A phenylalanine near the start of the chain lends its aromatic ring to a largely helical, hydrophobic site on the target, an ArsR-family DNA-binding transcriptional regulator from Alphaproteobacteria. The binder is a nanobody.

Target: MDETSALTAFAALSNESRLRVVKALVEAGPDGLSAGEIAERLGATPSRASFHLSALADAGLVTSTKQSRSVRYAVRFEAMGGLARYLLEDCCKGNATARSCCG

Starting nanobody: QVQLQESGGGLVQAGGSLRLSCAASGRTDNIILYAWFRQTPGKEREFVAAILIFIDFTLYADSVKGRLTISRGNAKNTVSLQMNVLKPDDTAVYYCAAVRVDDGKAHLYWGQGTQVTVSS

Predicted structure:
């Protein structure tokens, strides 16, 4: 994950509602949740949940799959792993440590 | 800056369990990730587990998946590593790491390490 992608992901996650959405999707795992299920968990309207899910999808953090009349959203775990690796690798460049950097 | 203090290491028999803890102090605002690494003498430091604490997303090395679990501790700015079904190959110094973000730059901090020894 490059710096531009990481900044885009952080910008999308810099919102309390979107953080709660991502947390719920992480807990749900690969099966994901619909916008209605997210709305129920967050105490929001389905259209409000869909707005946040679209922003997260545009940032590359979630995927959507159409199933007949509903859309299910799931976390892109590769994107989350990439963000974690970016942070661990960039920190080695940005600050010296007492023992070693990440490699 | 950030200081990290590991605890909970020690001697344990194969098949046993240990729980490591890491407490962060100092400038702990904007810590976004904690990680555990381990190192044996003569080898490179090996990634074990990480958690993105703002969403509780976890990542594990394949060698420890299913046996080791990273989680947020009960105390503020604390993370834990639950280590189950320990093997002699898990013997290492375990290091806590934290990533702090400041003005768009990320900084990595390391603890001093805690020894885990698994006897047969």
């Amino acid at each position: 994950m490059d710096e531009t992608s990481a900044l885009t992901a952080f910008a999308a996650l810099s919102n309390e509602s979107r953080l709660r959405v991502v947390k719920a999707l992480v807990e749900a795992g690969p099966d994901g949740l619909s916008a209605g299920e997210i709305a129920e968990r967050l105490g929001a309207t389905p259209s409000r949940a869909s707005f946040h899910l679209s922003a997260l999808a545009d940032a590359g953090l979630v995927t959507s799959t159409k199933q007949s009349r509903s859309v299910r959203y799931a976390v892109r775990f590769e994107a989350m792993g990439g963000l974690a690796r970016y942070l661990l690798e960039d920190c080695c460049k940005g600050n010296a440590t007492a023992r070693s950097c990440c490699g | 800056q950030v200081q990290l203090q590991e605890s909970g290491g020690g001697l344990v028999q194969a098949g046993g369990s240990l729980r490591l803890s890491c407490a962060a102090s100092g400038r702990t605002d904007n810590i976004i990730l904690y990680a555990w690494f381990r190192q044996t003498p003569g080898k490179e430091r090996e990634f074990v587990a990480a958690i993105l604490i703002f969403i509780d997303f976890t990542l594990y090395a394949d060698s420890v998946k299913g046996r080791l679990t990273i989680s947020r501790g009960n105390a503020k700015n604390t993370v834990s590593l639950q280590m189950n079904v320990l093997k002699p190959d898990d013997t290492a110094v375990y290091y806590c790491a934290a990533v702090r973000v400041d003005d768009g730059k990320a900084h990595l901090y390391w603890g001093q390490g805690t020894q885990v020894t698994v006897s047969s």

All structures and binding effects here come from prediction, not from laboratory measurement. Numbering is sequential along each chain, not by an antibody scheme. Each mutant is made from the reference, the best design so far, and compared with it. Swapped residues are the binder's, and the residues they contact are the target's.

In CDR1, L33 rests on the target's A84 and L88, while L59 in CDR2 grazes A84. Is the binder weaker or stronger with L33G and L59G?

Result: Weaker, by prediction, and the model cannot place the binder reliably. Glycine removes hydrophobic surface and loosens the backbone, either of which could matter, but the two swaps cannot be judged separately.

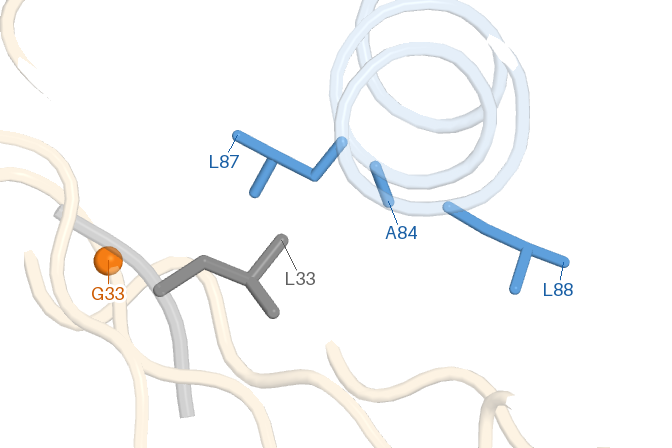
L33G near target A84, L87 and L88, with the old side chain gray, the new residue orange and the target's residues blue. Dashes in these pictures mark polar contacts in a single prediction; the text goes by what most predictions agree on, which may be fewer bonds.

D102 in CDR3 has no lasting contact with the target. If the reference acquired D102E, which way would binding move?

Result: Probably nowhere; predicted binding stays flat. Glutamate keeps the charge and finds no steady partner either, so the reference stands.

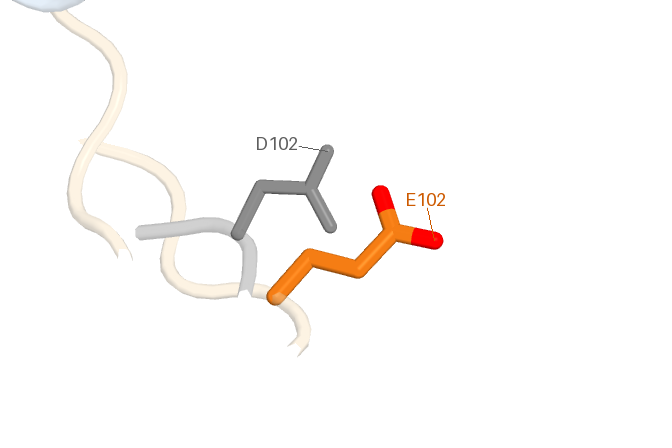
D102E, with no target residue close enough to draw.

L52 in CDR2 only brushes M80. How does binding shift, if at all, with L52F?

Result: It shifts upward in the model, and this mutant becomes the reference. The ring lies against M80, L83 and A84, probably filling hydrophobic space that leucine left open. The binder also repositions: its F57 and L59 gain V75 and G81, while its F54 and I55 lose L19 and M80.

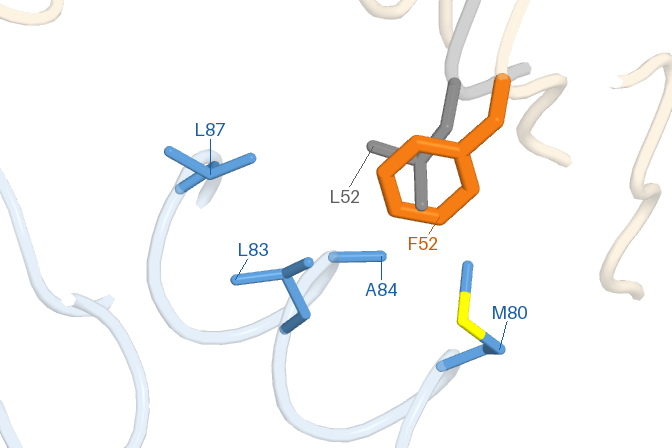
L52F beside target M80, L83, A84 and L87.

H107 in CDR3 makes no consistent contact. Does H107Y gain or lose affinity?

Result: Neither; computed affinity is conserved, and the swap is dropped. Tyrosine just skims the target's C101, apparently too lightly to matter.

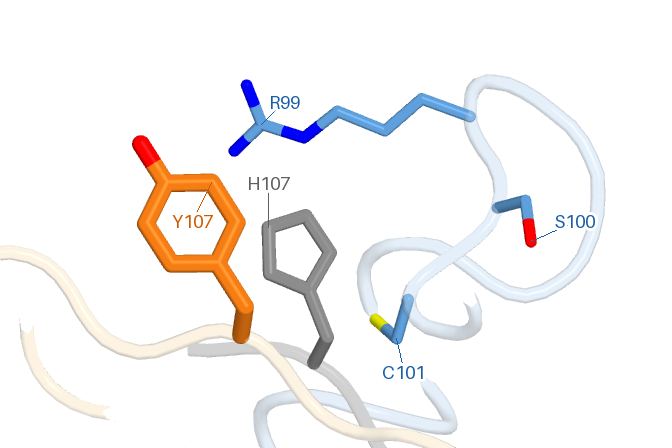
H107Y near target R99, S100 and C101.

V99 in CDR3 sits against L87. Which direction does binding move with V99I?

Result: Downward, the model predicts, and no dependable pose emerges. That leaves no contacts to explain why one extra carbon is unwelcome in this reference.

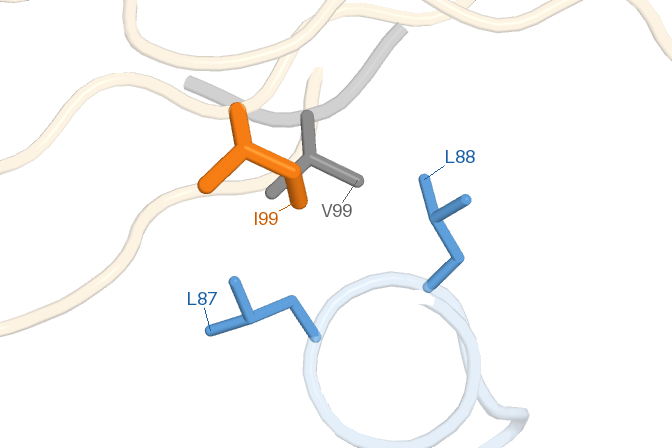
V99I beside target L87 and L88.

In CDR2, F54 grazes K23, and L59 now leans on F77 and G81. Weaker or stronger with F54L and L59V?

Result: Neither, as modelled, so the reference stays. L54 lightly touches L19 and K23, while the shorter V59 keeps G81 but loses F77. The swaps may each matter little here, or they may offset each other.

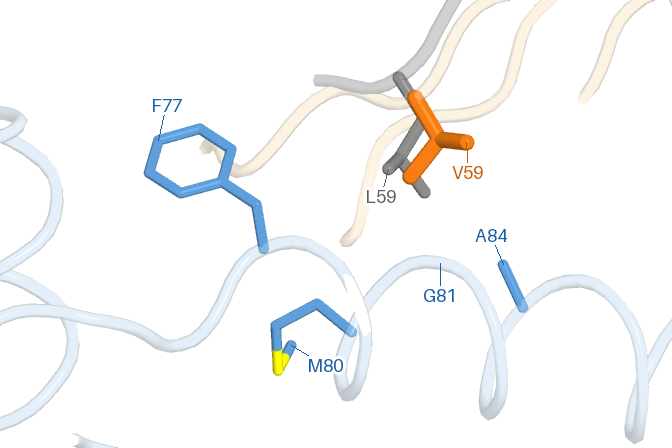
L59V near target F77, M80, G81 and A84.

A106 in CDR3 just reaches L87 and C91. Supposing the reference took on A106P, where would binding go?

Result: Upward, most likely, and the model's preference makes this the new reference. Proline settles firmly against L87. Its ring adds nonpolar surface and restricts the backbone, which may hold the loop in a useful shape.

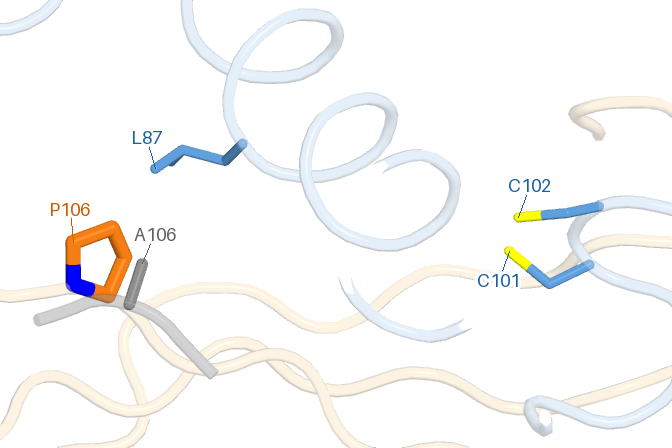
A106P near target L87, C101 and C102.

Also in CDR3, V99 contacts L87 and V101 contacts F10. Can you tell how binding shifts with V99I and V101T together?

Result: It shifts sharply upward in the prediction, and both swaps are carried forward. I99 spans F10, L87 and L88, while T101 keeps F10 and adds packing and a hydrogen bond with S14. The pose changes, bringing the binder's F47 and L59 onto R85 and its I55 onto V26, though a few other contacts go.

Threonine is shaped like valine but carries a hydroxyl, which plausibly suits a spot where a ring neighbors a serine. Since V99I alone hurt an earlier reference, its value seems to depend on context, and neither swap can take sole credit.

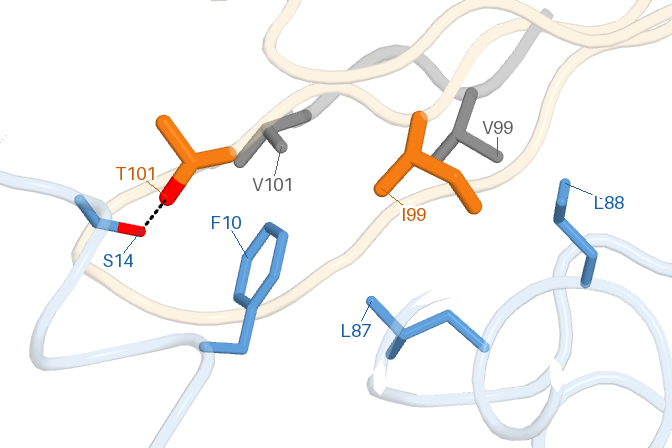
V99I and V101T with target F10, S14, L87 and L88.

Y34 in CDR1 has no steady partner on the target. Is affinity gained or lost with Y34F?

Result: Neither; predicted affinity holds, and the reference is unchanged. Phenylalanine also stays out of the interface, suggesting the hydroxyl adds little. The binder's H107 loses its contact with C102 at no evident cost.

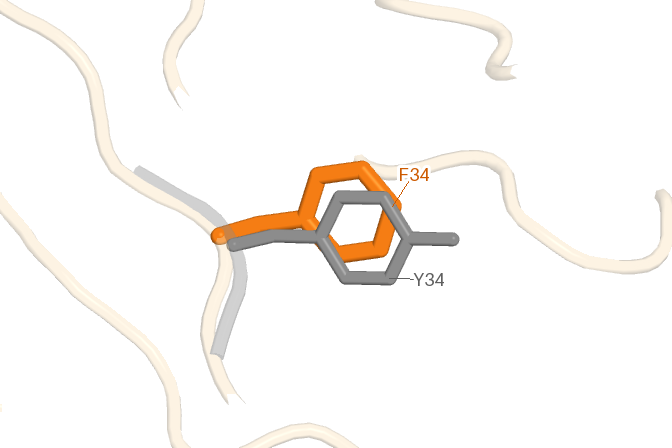
Y34F, with no target residue within drawing distance.

F52 now nestles among L13, M80, L83 and A84, whereas Y109 in CDR3 makes no regular contact. Which way does binding move with F52I and Y109E?

Result: Steeply downward, by computation. I52 keeps only M80 and A84, E109 finds no partner, and the binder's framework residues F37 and F47 lose E89 and R85. Losing the ring is the likelier cause, though the new charge may contribute.

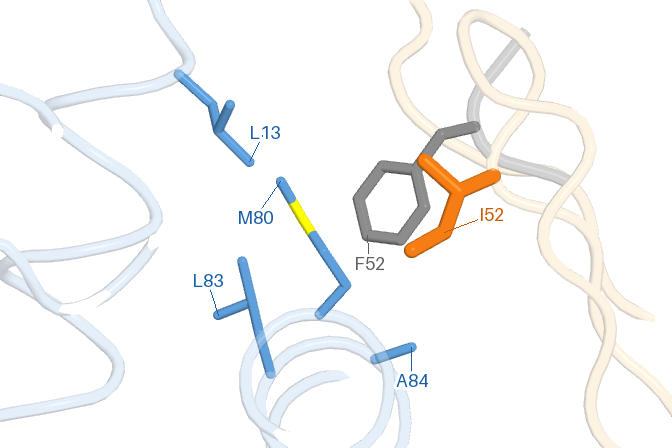
F52I among target L13, M80, L83 and A84.

Starting again from F52 and its four hydrophobic neighbors, is the binder weaker or stronger with F52V alone?

Result: Much weaker, the model says. Valine holds none of those contacts steadily. With leucine and isoleucine also found in poorer designs, this patch appears to need the reach and breadth of a ring.

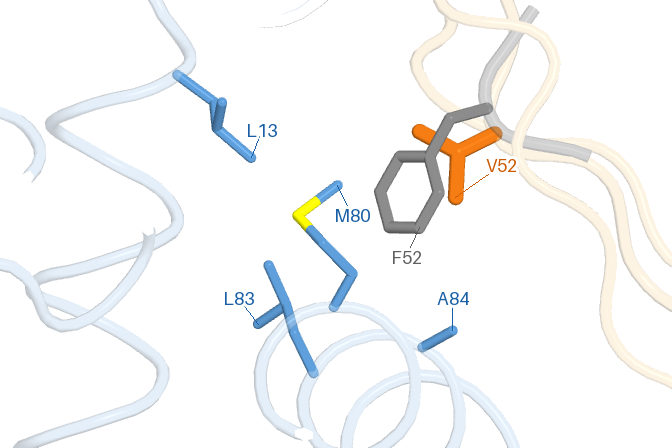
F52V with target L13, M80, L83 and A84.

P106 now touches L7, F10, L87, C101 and C102. If the reference acquired P106G, which direction would binding take?

Result: Far downward, most likely, with no convincing pose predicted. Glycine offers no side chain to these residues and replaces the most constrained backbone with the most flexible, so both packing and loop shape may suffer.

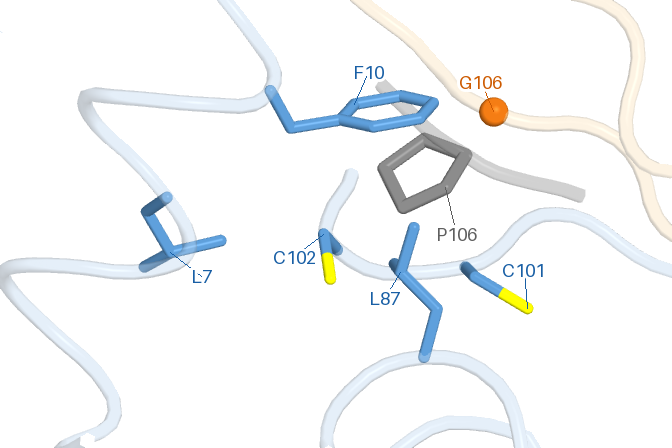
P106G near target L7, F10, L87, C101 and C102.

F54 makes only glancing contact with L19 and K23. How, if at all, does binding shift with F54L by itself?

Result: It shifts strongly downward in the model. Leucine does press against L19, but the binder's I55 loses L19 and V26, and its F47 loses R85, despite some gains elsewhere. The ring may support neighboring contacts in this pose, although the same swap was tolerated earlier alongside L59V.

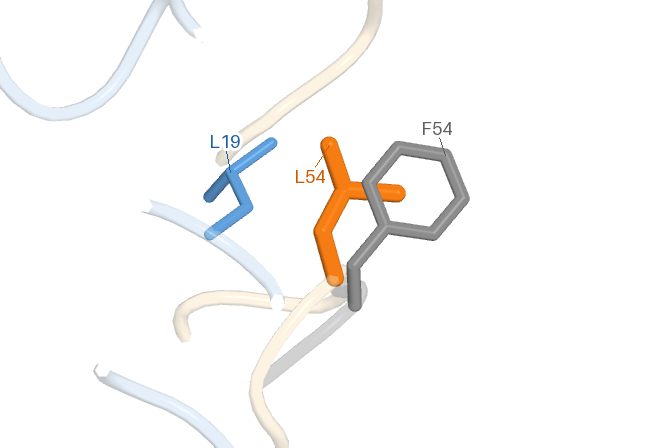
F54L beside target L19.

T101 rests on F10 and S14 and hydrogen-bonds to the serine. Does T101L gain or lose affinity?

Result: It loses a great deal of predicted affinity. Leucine cannot form that bond and scarcely reaches F10. The binder moves, giving up contacts with V26, R85 and E89, which suggests that threonine helps anchor the whole pose.

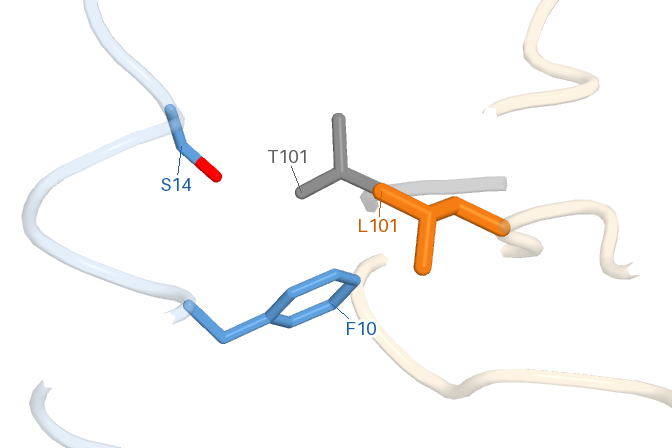
T101L near target F10 and S14.

Which direction does binding move if that same T101, partner to F10 and S14, undergoes T101M?

Result: Far downward, as computed. Methionine makes no stable contact, and the pose again shifts away from R85 and E89. Like leucine, it is larger and lacks a hydroxyl, so size, chemistry or both could be responsible.

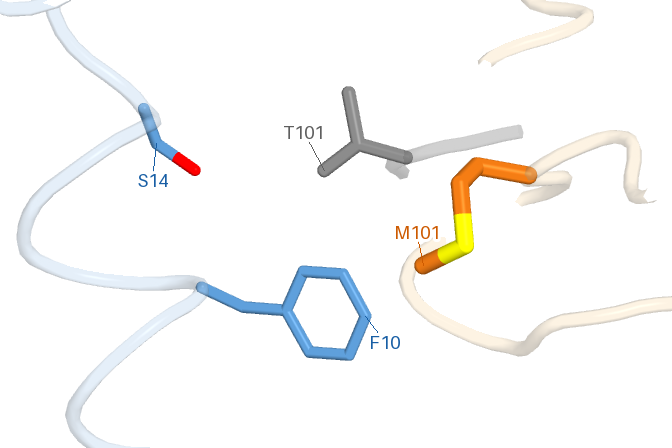
T101M near target F10 and S14.

A35 in CDR1 tucks against L88. Weaker or stronger with A35N?

Result: Much weaker, by prediction. Asparagine hydrogen-bonds to the backbone of A84, but its own position and the binder's L33 and F47 all lose L88. A larger, polar group probably disrupts the packing around this leucine by more than the new bond repays.

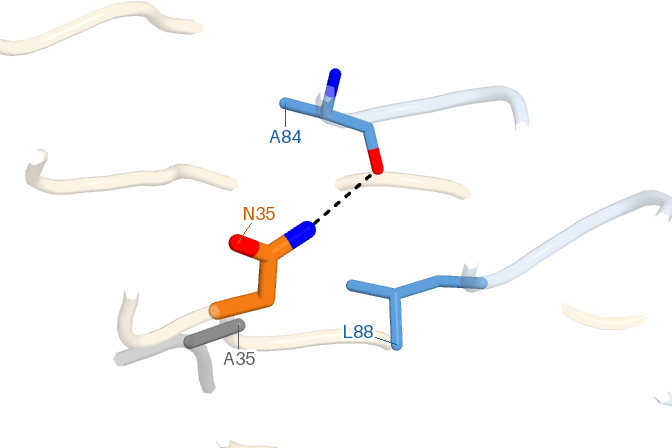
A35N beside target A84 and L88.

L33 lies against A84 and L88. Were the reference to acquire L33I, which way would binding go?

Result: Upward, the model expects, and this mutant becomes the reference. Isoleucine keeps A84 but lets go of L88, so the contacts do not explain the gain. Branching closer to the backbone might suit the local shape.

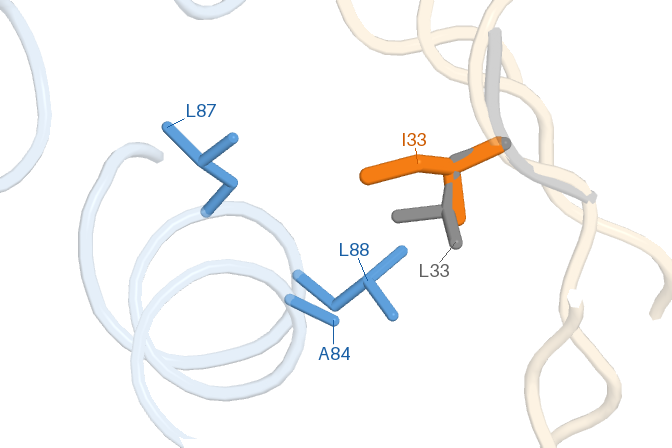
L33I near target A84, L87 and L88.

P106 sits against L7, F10 and L87, with a backbone hydrogen bond to the target's C101. Could you say how binding shifts with the reversion P106A?

Result: It shifts far downward in the prediction. Alanine makes backbone bonds to both C101 and C102 but keeps only F10 of the three hydrophobic partners. As with glycine, proline's packing and rigidity seem hard to replace.

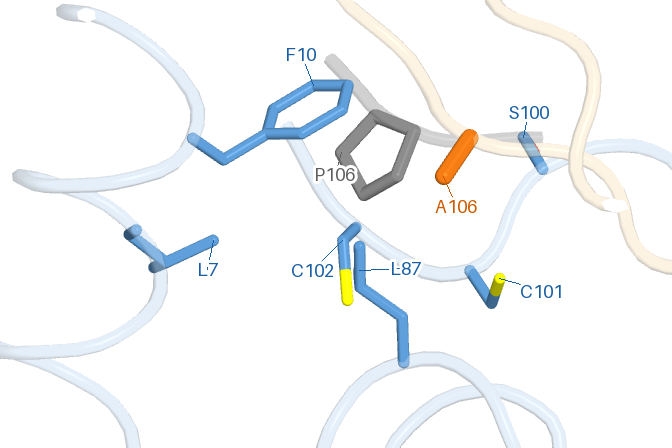
P106A with target L7, F10, L87, S100, C101 and C102.

I33 rests on A84. Does the binder gain or lose affinity with I33P?

Result: It loses heavily in computed affinity, and no trustworthy pose is found. Proline lacks a backbone NH and may distort this end of CDR1.

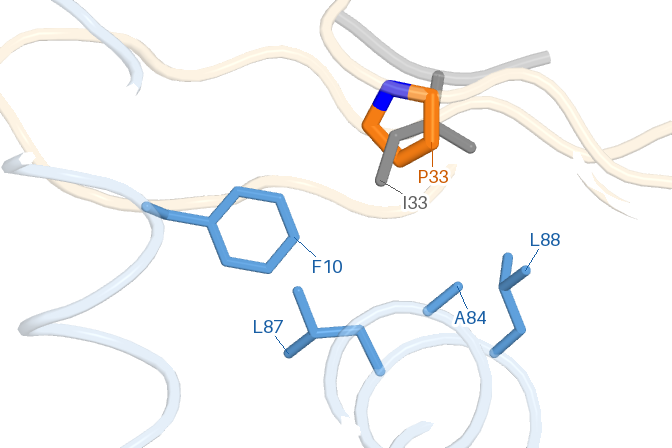
I33P near target F10, A84, L87 and L88.

The best design overall carries L33I, L52F, V99I, V101T and A106P. It has a confidently modelled interface and is predicted to bind far better than the starting nanobody.

Final nanobody: QVQLQESGGGLVQAGGSLRLSCAASGRTDNIIIYAWFRQTPGKEREFVAAIFIFIDFTLYADSVKGRLTISRGNAKNTVSLQMNVLKPDDTAVYYCAAIRTDDGKPHLYWGQGTQVTVSS

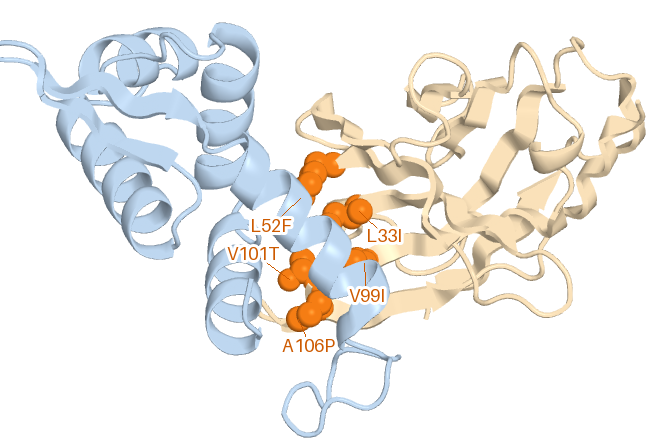
The final complex, with the target pale blue, the binder pale orange and the side chains that differ from the start as orange spheres.

What does this target want from a binder? The predictions favor hydrophobic side chains fitted closely to its helices. In CDR2, that means phenylalanine at 52 against the target's L13, M80, L83 and A84, with phenylalanine retained at 54. In CDR1, they prefer isoleucine at 33 against A84 and a small alanine at 35 against L88. In CDR3, they favor proline at 106 against L7, F10 and L87, and isoleucine at 99 paired with threonine at 101, which covers F10 and hydrogen-bonds to S14.

The final model also has a salt bridge from binder D56 to target K23, framework packing on R85, L88 and E89, and CDR3 hydrogen bonds to the backbone of the target's S100 and C101. Conservative swaps at binder positions 34, 102 and 107 make little predicted difference. The predictions argue against smaller aliphatic residues at 52, long nonpolar ones at 101, asparagine at 35, glycine or alanine at 106, and proline or probably glycine at 33.